Student: Which two proteins are we discussing?

Tutor: The target is a DUF1492 domain-containing protein from Alicyclobacillus contaminans, and the binder is a 69-residue miniprotein made of helices.

Target sequence: MGSFDAEITVSKRSSGFRAAMERWHWLDGEKRRLEHQIARRRERIARWKADLANAGQKAITYDKDRVQGGQPYTMEDYVADTLERIERTEREISMLQHQYDEICDQIQDIEDMVALCRPEYQTVLTMYYRDKAPWHAIEAHTNYSKSRIYEILEETVAWVDGTLWSAERR

Starting binder sequence: MSDSEELDRVIAYIIAILYAAIASGRPREEEIKRIVRRQKRKVRRHGSGEEAERFMRKLEKIEAELRRR

Computed backbone of the complex, before any changes:
């Protein structure tokens, strides 16, 4: 059932356009994953910063001997350790943000290609490629038949491929 | 396929679709302008060499075509 999927009638030679569109679902999931990972790290930093603020208030009540036969662990050590954790986590966020920006850029390319297609095809393309909706859901939402949905998917690939040939001759 | 070749491939697809959209009289002119500006920024940011120059020329031709309309 799921393979209504343009494979039966699409050229066995993979279309570069189709391959780009097929990445959309993965890109969309990756975007959400990265948003979550960044948010969690920002929450950790916020908690550590709050801990540092509270440590200043609690220094009076925690003034105890912590020497146990070795080097004492001081409030300054705790602050330094917590600042190191914050700095490391900020670097992780920077790396994740870069990945997120790259993912968003690739998604925008796909969205731009869809925006240039026929307006009446855009919902079908989005539901099929981004959402990986089953054809029954697409039928229910669009009121197109399965045959018409299939036709839209094929026509779009053929239009882009045909346009690429024409543009190269120009 | 390298990352540079994949980037070039996507830009080429978008340029081809832009030509087709203009020829068909299809999307709003402002949508086309937005997409062209975005692709020009990508080419300037990541592109180098002859392919980048070819892409810029094609994008500028598209802008010129829009002004004639």
């Amino acid at each position: 059932m799921g393979s209504f999927d343009a494979e039966i009638t699409v050229s066995k030679r993979s279309s570069g356009f189709r391959a780009a569109m097929e990445r959309w679902h993965w890109l969309d999931g990756e975007k959400r994953r990265l948003e979550h990972q960044i948010a969690r790290r920002r929450e950790r930093i916020a908690r550590w910063k709050a801990d540092l603020a509270n440590a200043g208030q609690k220094a009076i009540t925690y003034d105890k001997d912590r020497v146990q036969g070795g080097q004492p662990y001081t409030m300054e050590d705790y602050v330094a350790d917590t600042l190191e954790r914050i700095e490391r986590t900020e670097r992780e966020i920077s790396m994740l943000q870069h990945q997120y920006d790259e993912i968003c850029d690739q998604i925008q390319d796909i969205e731009d290609m869809v925006a240039l297609c026929r307006p009446e095809y855009q919902t079908v393309l989005t539901m099929y490629y981004r959402d990986k909706a089953p054809w029954h859901a697409i039928e229910a939402h669009t009121n197109y038949s399965k045959s018409r949905i299939y036709e839209i998917l094929e026509e779009t690939v053929a239009w882009v491929d045909g346009t690429l040939w024409s543009a190269e001759r120009r | 396929m390298s990352d540079s070749e994949e980037l070039d491939r996507v830009i080429a697809y978008i340029i081809a679709i832009l030509y087709a959209a203009i020829a068909s009289g299809r999307p709003r002119e402002e949508e086309i302008k937005r997409i062209v500006r975005r692709q020009k920024r990508k080419v300037r940011r990541h592109g180098s060499g002859e392919e980048a120059e070819r892409f810029m020329r094609k994008l500028e031709k598209i802008e010129a075509e829009l002004r004639r309309r």

Student: Where does the binder sit?

Tutor: It covers a patch built mostly from target helices. One part is greasy: Phe17, Met113, Leu116, Trp159, Val160 and Leu164. Beside it runs an acidic stretch, Asp105, Asp109 and Asp112. The binder's helix 1 lies largely on the greasy part, with Tyr13, Ile14, Ala16 and Ile17 facing it. Its helix 2 turns Arg34, Arg38 and Lys42 toward the acids. The structures and effects we discuss all come from computer modelling; they are plausible, but no experiment has checked them. The starting design is our first reference, and a mutant replaces it only if it is predicted to do better.

Student: Take the mutant with Leu18Phe, Arg26Gln, Arg38Ala and Lys42Arg. Which way does affinity shift?

Tutor: Downward, and by a large margin, in the predictions. In the reference, Arg38 forms salt bridges with target Asp105, Asp109 and Asp112, and Lys42 pairs with the first two. Leu18 packs on Leu116, and Arg26 lies against Arg118 and Trp159. The model finds no dependable placement for the mutant, so its new contacts can't be read. Alanine carries no charge to offer the acids, which probably hurts, but four changes share the blame. The reference stays.

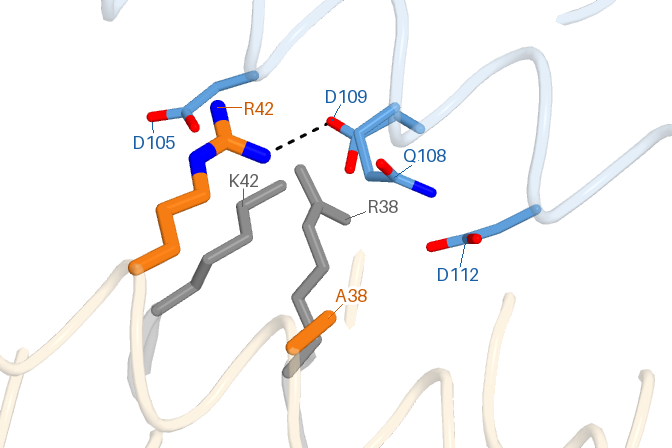
Arg38Ala and Lys42Arg near target Asp105, Gln108, Asp109 and Asp112, with the old side chains gray, the new ones orange and the target's residues blue. Each close-up shows one of several predicted models, with close polar atoms joined by dashes; the description keeps to bonds found in a majority of the models.

Student: Next, Asp8Phe, Arg26Ser, Pro27Val and Glu50Ala. Is that a stronger or a weaker binder?

Tutor: Neither; it is predicted to be comparable, so the reference is kept. Asp8 on helix 1 and Glu50 on helix 3 have no steady contact with the target, before or after. In the loop, Ser26 gives up Arg26's packing on Arg118 and Trp159, while Val27 still packs on Leu116 as Pro27 does. Losing Arg26 may cost little because its positive charge sits close to another one, the target's Arg118.

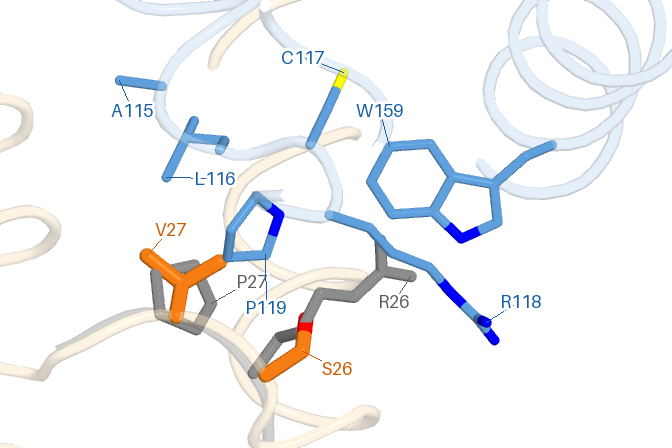
Arg26Ser and Pro27Val beside target Ala115, Leu116, Cys117, Arg118, Pro119 and Trp159.

Student: Would a mutant with Arg26Tyr and Arg38Tyr bind better or worse than the reference?

Tutor: Worse, by prediction, so the reference holds. Tyr26 does find partners: a hydrogen bond to the backbone of Ala115 and packing on Leu116. Tyr38 keeps hydrogen bonds to Asp105 and its backbone, and still packs on Gln108, but the salt bridges to Asp105, Asp109 and Asp112 are gone. Ala21 also loses its packing on Leu116. A likely reason is that neutral tyrosine can't replace arginine's charge among acids, though the two changes aren't separated.

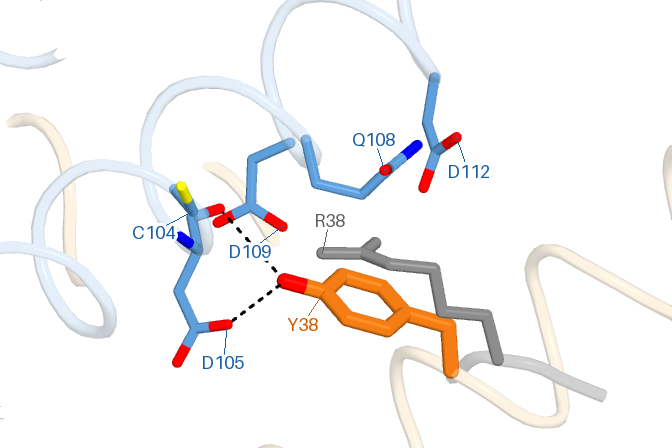
Arg38Tyr near target Cys104, Asp105, Gln108, Asp109 and Asp112.

Student: Suppose I'm deciding whether to order the mutant with Ile14Asn, Tyr19Phe, Ala20Leu and Arg34Gly. Better or worse than the reference?

Tutor: Much worse, according to the model; the reference remains. Some contacts grow: Phe19 packs on Leu164, and Leu20 reaches Met113, Leu116 and Val160 as well as Trp159. But Asn14 loses Ile14's packing on Asp109 and Met113, and Gly34 loses the salt bridge to Asp112. The whole binder shifts, and Val10, Tyr13 and Ala16 each drop a contact. Polar asparagine is probably a poor stand-in for isoleucine beside Met113, but the changes come as a set of four.

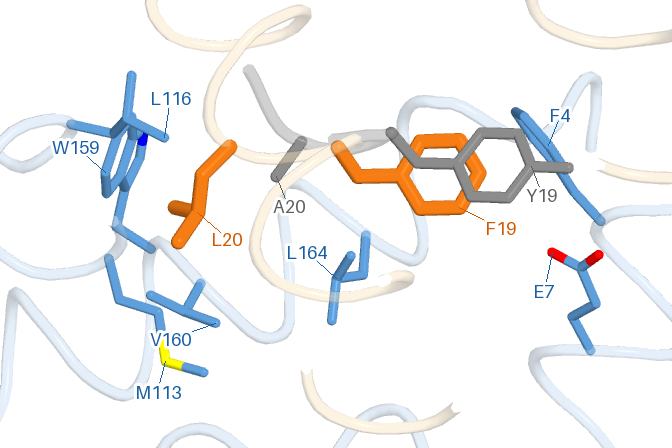
Ala20Leu and Tyr19Phe, with the old binder laid onto the new pose, near target Phe4, Glu7, Met113, Leu116, Trp159, Val160 and Leu164.

Student: Is the interaction likely to be reinforced by Ile17Asp with Tyr19Glu, both on helix 1?

Tutor: No, it is likely undermined, and badly; the reference is unchanged. Ile17 packs on Phe17, Met113, Leu116, Trp159 and Val160 of the target. Asp17 only grazes most of that group and loses Phe17. Tyr19 has just a light touch on Ala167 and Arg170, and Glu19 has no steady contact. Tyr13 and Ala21 each lose a contact too. The likeliest reason is a charged group placed in a greasy pocket, although Tyr19Glu may add to the damage.

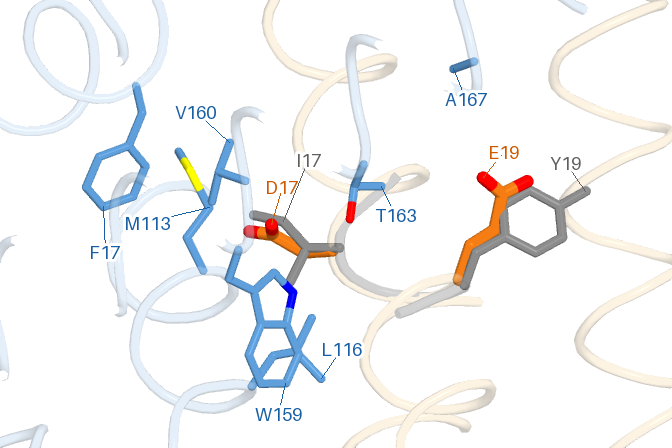
Ile17Asp and Tyr19Glu near target Phe17, Met113, Leu116, Trp159, Val160, Thr163 and Ala167.

Student: Does the pair Ala21Ser and Pro27Lys make a better or a worse binder?

Tutor: A worse one, the predictions say, so we keep the reference. Ala21, at the end of helix 1, and Pro27, in the loop, both pack on target Leu116. Ser21 merely brushes it, and Lys27 holds nothing steadily. Arg26 also stops packing on Arg118. Both replacements are more polar than what they replace, which probably suits Leu116 poorly. Which one matters more is unknown.

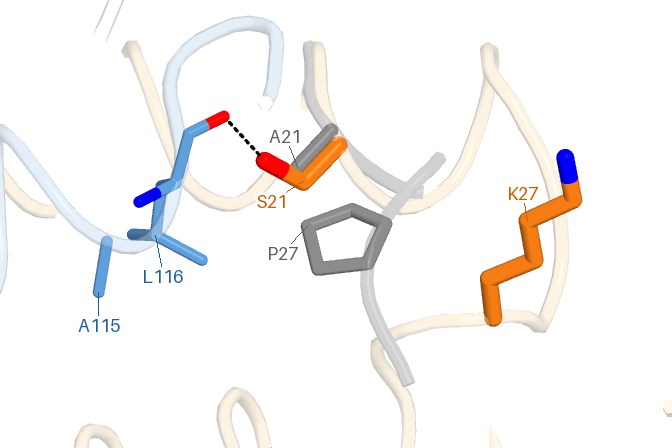
Ala21Ser and Pro27Lys near target Ala115 and Leu116.

Student: Which way does affinity move with Arg26Lys and Arg38Pro?

Tutor: Sharply downward, as modelled, and the reference stands. Lys26 keeps the positive charge in the loop. Pro38 removes the side chain that bridges Asp105, Asp109 and Asp112, and it does so within helix 2. The model has no trustworthy position for this mutant, so I can't list new contacts. Proline tends to break helices, which is a probable cause here, though Arg26Lys comes along with it.

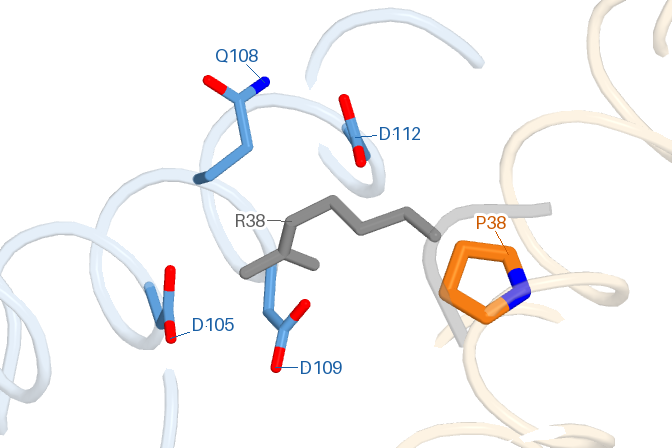
Arg38Pro near target Asp105, Gln108, Asp109 and Asp112.

Student: Now Glu31Tyr with Ile35Arg, both on helix 2. Stronger or weaker?

Tutor: Weaker, and the predicted drop is large; the reference carries on. Glu31 packs on target Ala115, and Ile35 packs on Asp112 and Leu116. Once again the mutant has no reliable modelled placement, so neither Tyr31 nor Arg35 can be assigned a contact. The contacts don't say which change is to blame, and I wouldn't guess from this pair alone.

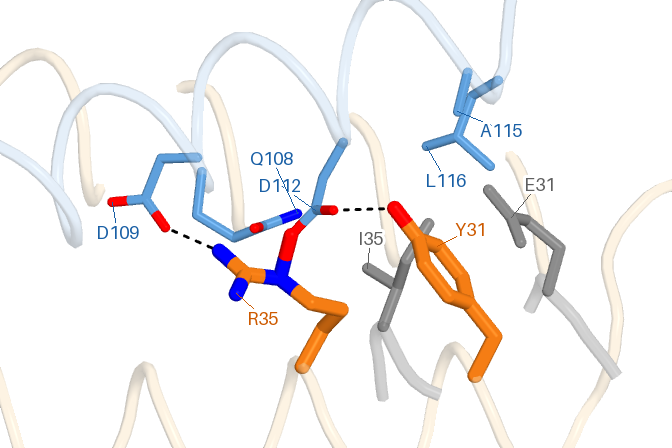
Ile35Arg and Glu31Tyr near target Gln108, Asp109, Asp112, Ala115 and Leu116.

Student: Would Ile14Leu plus Ala16Glu bind better or worse than the reference?

Tutor: Worse than the reference, which therefore stays, if the model is right. Leu14 keeps Ile14's packing on Asp109 and Met113 and adds Asp112. Glu16 still packs on Leu164 and gains a salt bridge with target Arg169, but loses Thr163. Elsewhere, Ala21 lets go of Leu116 and Arg26 of Arg118. Perhaps the larger, charged Glu16 fits poorly where small Ala16 sits, and its new salt bridge doesn't make up for that.

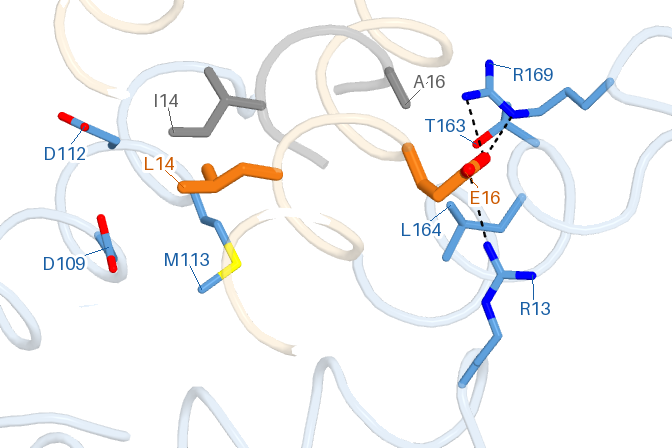
Ile14Leu and Ala16Glu near target Arg13, Asp109, Asp112, Met113, Thr163, Leu164 and Arg169.

Student: If I were weighing an order for Ala16Met, Arg26Asp, Pro27Val and Arg38Ser, is that mutant better or worse?

Tutor: Far worse, in the model's estimate; the reference is retained. Met16 packs on Leu164 and Ala167 but loses Thr163. Asp26 turns a like-charge clash into a salt bridge with target Arg118, and Val27 keeps Leu116. Ser38, however, barely reaches Asp112, where Arg38 engages three acids. Ile14 also loses Met113. The lost charge at position 38 probably outweighs the gain at 26, but Ala16Met could contribute.

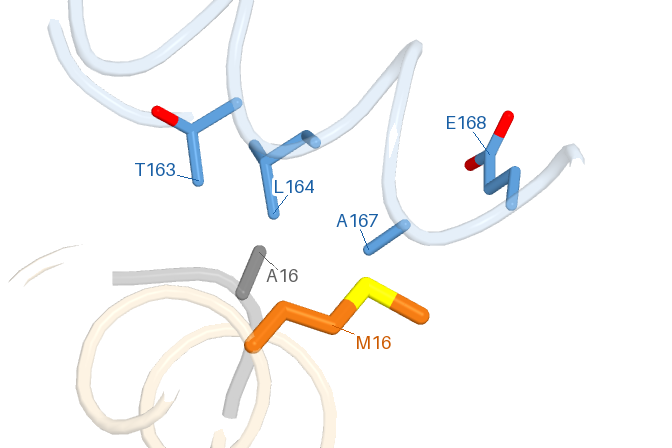
Ala16Met near target Thr163, Leu164, Ala167 and Glu168.

Student: Is binding likely to be reinforced by Glu6Arg and Tyr13Arg, both on helix 1?

Tutor: Yes, it is likely reinforced, so this mutant becomes the new reference, with Arg6 and Arg13. Arg13 keeps Tyr13's packing on target Gly16, Phe17 and Leu164 and adds Met113. Position 6 has no steady contact before or after. Against that, Arg38 loses its salt bridge with Asp105, and Gln39 its hydrogen bond to Asp109. These contacts don't clearly explain the gain, and the two changes can't be told apart.

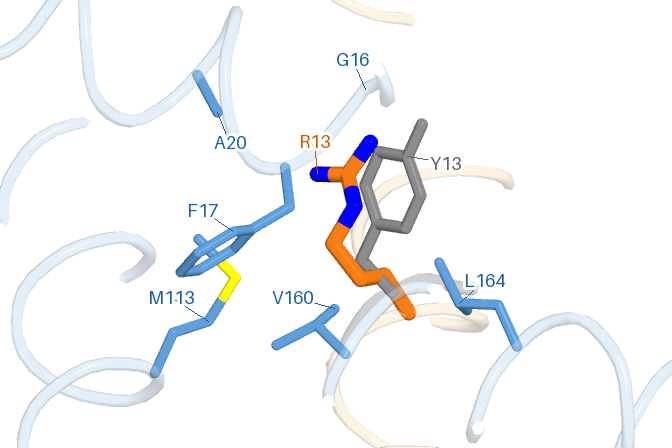
Tyr13Arg near target Gly16, Phe17, Ala20, Met113, Val160 and Leu164.

Student: From that new reference, does Arg13Tyr with Arg26Ser give a better or a worse binder?

Tutor: A worse one, by prediction, so the reference keeps Arg13 and Arg26. Tyr13 gains a hydrogen bond to the backbone of Gly16 and packs on Val160, but loses Phe17 and Met113. Ser26 has no steady contact. Arg28 picks up the backbone of Ala115, Arg38 regains Asp105 and Gln39 regains Asp109, while Ala21 loses Leu116. With several contacts gained, the list doesn't account for the drop.

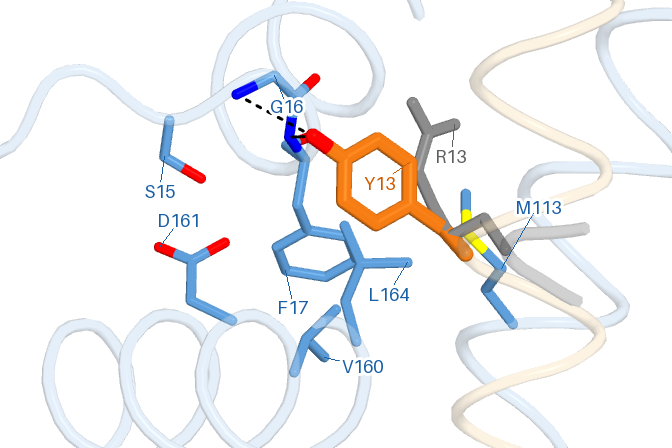
Arg13Tyr near target Ser15, Gly16, Phe17, Met113, Val160, Asp161 and Leu164.

Student: Try Arg13Tyr again, now with Ile17Leu, Ile35Arg and Glu51Arg. Which direction?

Tutor: Upward, the model suggests, and this mutant is the new reference. Tyr13 now hydrogen-bonds to Asp161 and to the backbone of Gly16 and Phe17, and packs on a wide set that includes Phe17, Met113 and Leu164. Leu17 keeps all of Ile17's packing. Arg35 gives up Leu116 but forms a salt bridge with Asp112, while Arg34 loses its own. Arg51, on helix 3, touches nothing steadily. Arg6 now packs on Arg23 despite the like charge, and Arg9 on Gly16. Positive Arg35 beside an acid is a plausible help, but the four changes aren't separated.

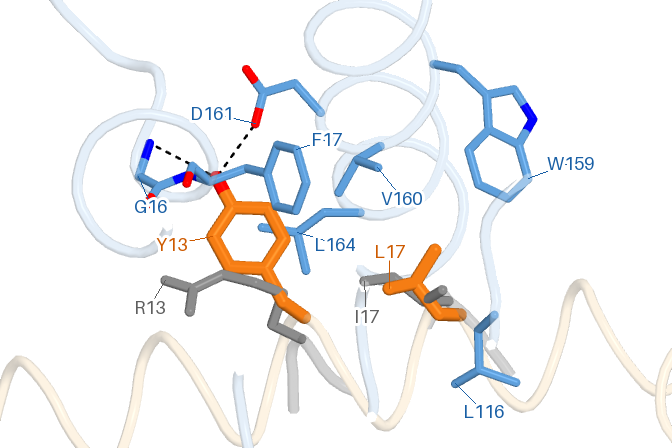
Arg13Tyr and Ile17Leu near target Gly16, Phe17, Leu116, Trp159, Val160, Asp161 and Leu164.

Student: With Ala12Val and Arg38Ser, is the mutant stronger or weaker?

Tutor: Much weaker, as predicted, and the reference is kept. Ala12, on helix 1, only grazes target Leu164. Arg38 again bridges Asp105, Asp109 and Asp112 and bonds to the backbone of Asp105. The mutant has no settled pose to read. Serine's lack of charge is a likely part of the loss, with Ala12Val's share unknown.

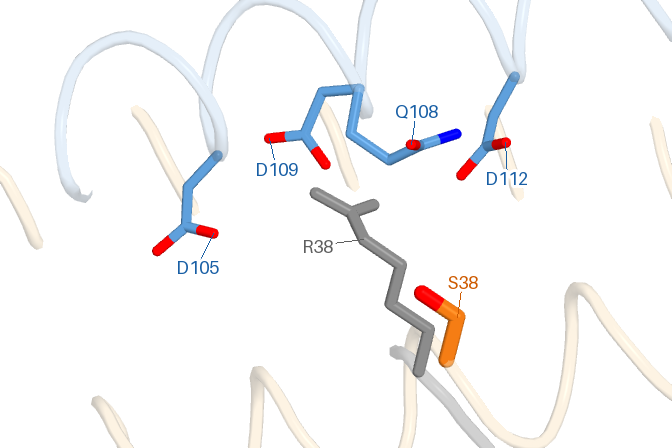
Arg38Ser near target Asp105, Gln108, Asp109 and Asp112.

Student: Arg38Lys at least keeps the charge. Paired with Arg9Gln, is it better or worse than the reference?

Tutor: Worse, the predictions indicate, so the reference stays put. Lys38 keeps only the salt bridge to Asp112, losing Asp105, Asp109 and the packing on Gln108. Gln9 barely meets Gly16, where Arg9 packs. Val10 gains Met113, but Gln39 loses Asp109 and Arg35 its packing on Asp112. Arginine's broader charged group probably serves several acids better than lysine's, though Arg9Gln may also cost something.

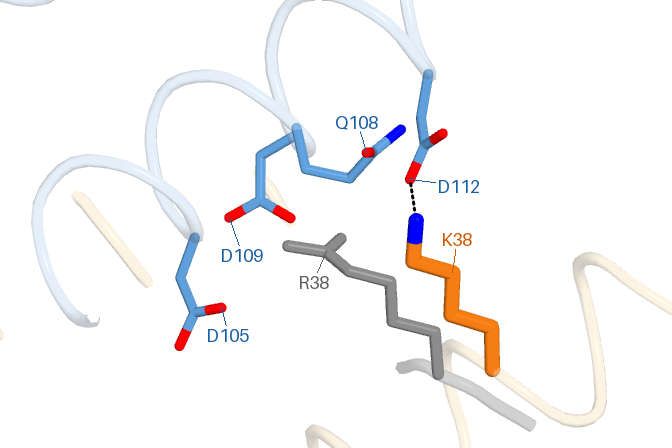
Arg38Lys near target Asp105, Gln108, Asp109 and Asp112.

Student: Should I order the mutant with Arg6Lys and Pro27Phe, or is it no better?

Tutor: It is about the same by prediction, so the reference doesn't change. Lys6 loses Arg6's packing on target Arg23, which is a like-charge contact anyway. Phe27 packs on Leu116, where Pro27 has only a faint touch. A large aromatic ring offers more greasy surface, yet no net gain is expected from the pair.

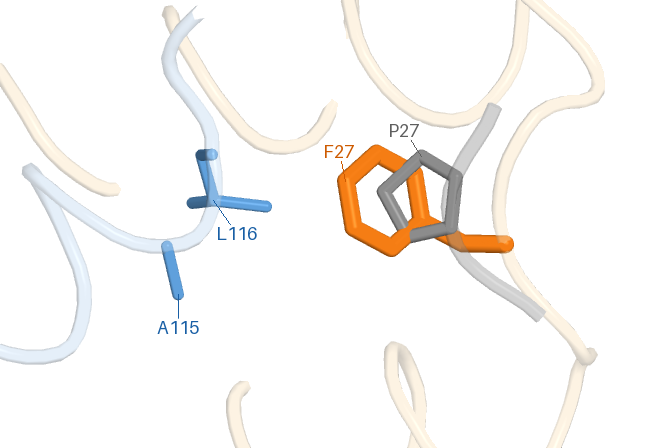
Pro27Phe near target Ala115 and Leu116.

Student: And Arg9Gln, Tyr13Phe, Ala16Trp and Arg45Gln: is the interaction reinforced?

Tutor: No, it is likely undermined, heavily, and the reference survives. Tyr13 bonds to Asp161 and to the backbone of Gly16 and Phe17, Ala16 packs on Thr163 and Leu164, Arg9 packs on Gly16, and Arg45 pairs with Asp105. No confident placement emerges for the mutant. Tryptophan is far bulkier than alanine, so crowding at position 16 is a fair suspicion, but any of the four could matter.

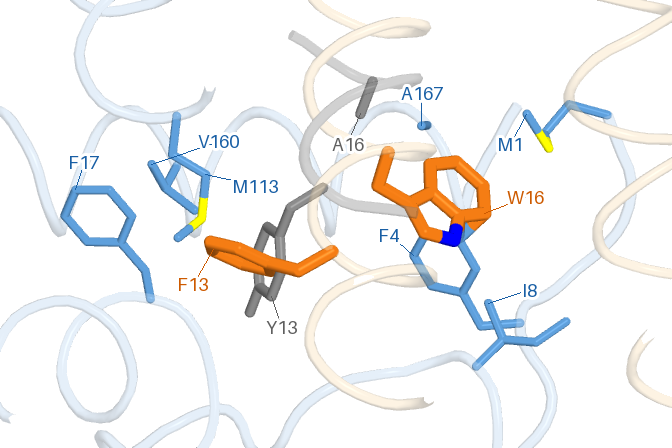
Tyr13Phe and Ala16Trp near target Met1, Phe4, Ile8, Phe17, Met113, Val160 and Ala167.

Student: So which design comes out on top?

Tutor: The mutant with Tyr13, Leu17, Arg35 and Arg51, which also carries Arg6. It differs from the start by Glu6Arg, Ile17Leu, Ile35Arg and Glu51Arg, and is predicted to bind far better than the start.

Final binder sequence: MSDSERLDRVIAYIIALLYAAIASGRPREEEIKRRVRRQKRKVRRHGSGERAERFMRKLEKIEAELRRR

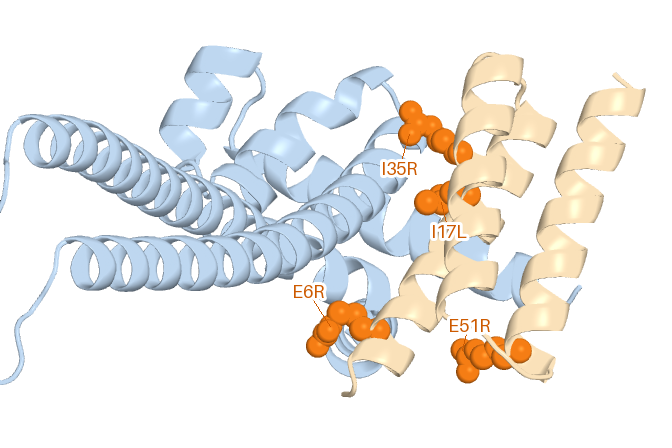
The whole final complex, with the target pale blue, the binder pale orange and the side chains that differ from the start shown as orange spheres.

Student: What does this target want from a binder?

Tutor: The predictions favor two matched surfaces. On helix 2, keep positive charge facing Asp105, Asp109 and Asp112. Arg38 is the clearest case: alanine, tyrosine, proline, serine and lysine all appear there only in mutants that do worse, though always with other changes. Lys42 and Arg45 also face these acids, and Arg35 fits in the final design. Ile35Arg fails alongside Glu31Tyr, so its value may depend on its company.

On helix 1, keep position 17 greasy: leucine belongs to a winning set, aspartate to a badly losing one. Position 14 also looks best greasy, since asparagine loses its contacts, although leucine there comes with a loss too. Position 16 seems to want a small residue, as glutamate, methionine and tryptophan all arrive in losing mutants. Position 13 is less settled, because both tyrosine and arginine appear in improved designs.

Student: And the loop?

Tutor: It looks more forgiving. Ser26 is tolerated in one mutant, and valine or phenylalanine at position 27 can leave predicted binding level, whereas Lys27 comes with a loss. So avoid removing charge opposite the acids, putting charge into the greasy pocket, placing proline within helix 2, or crowding position 16. Treat each of these as a lead to test, since most changes were judged in groups.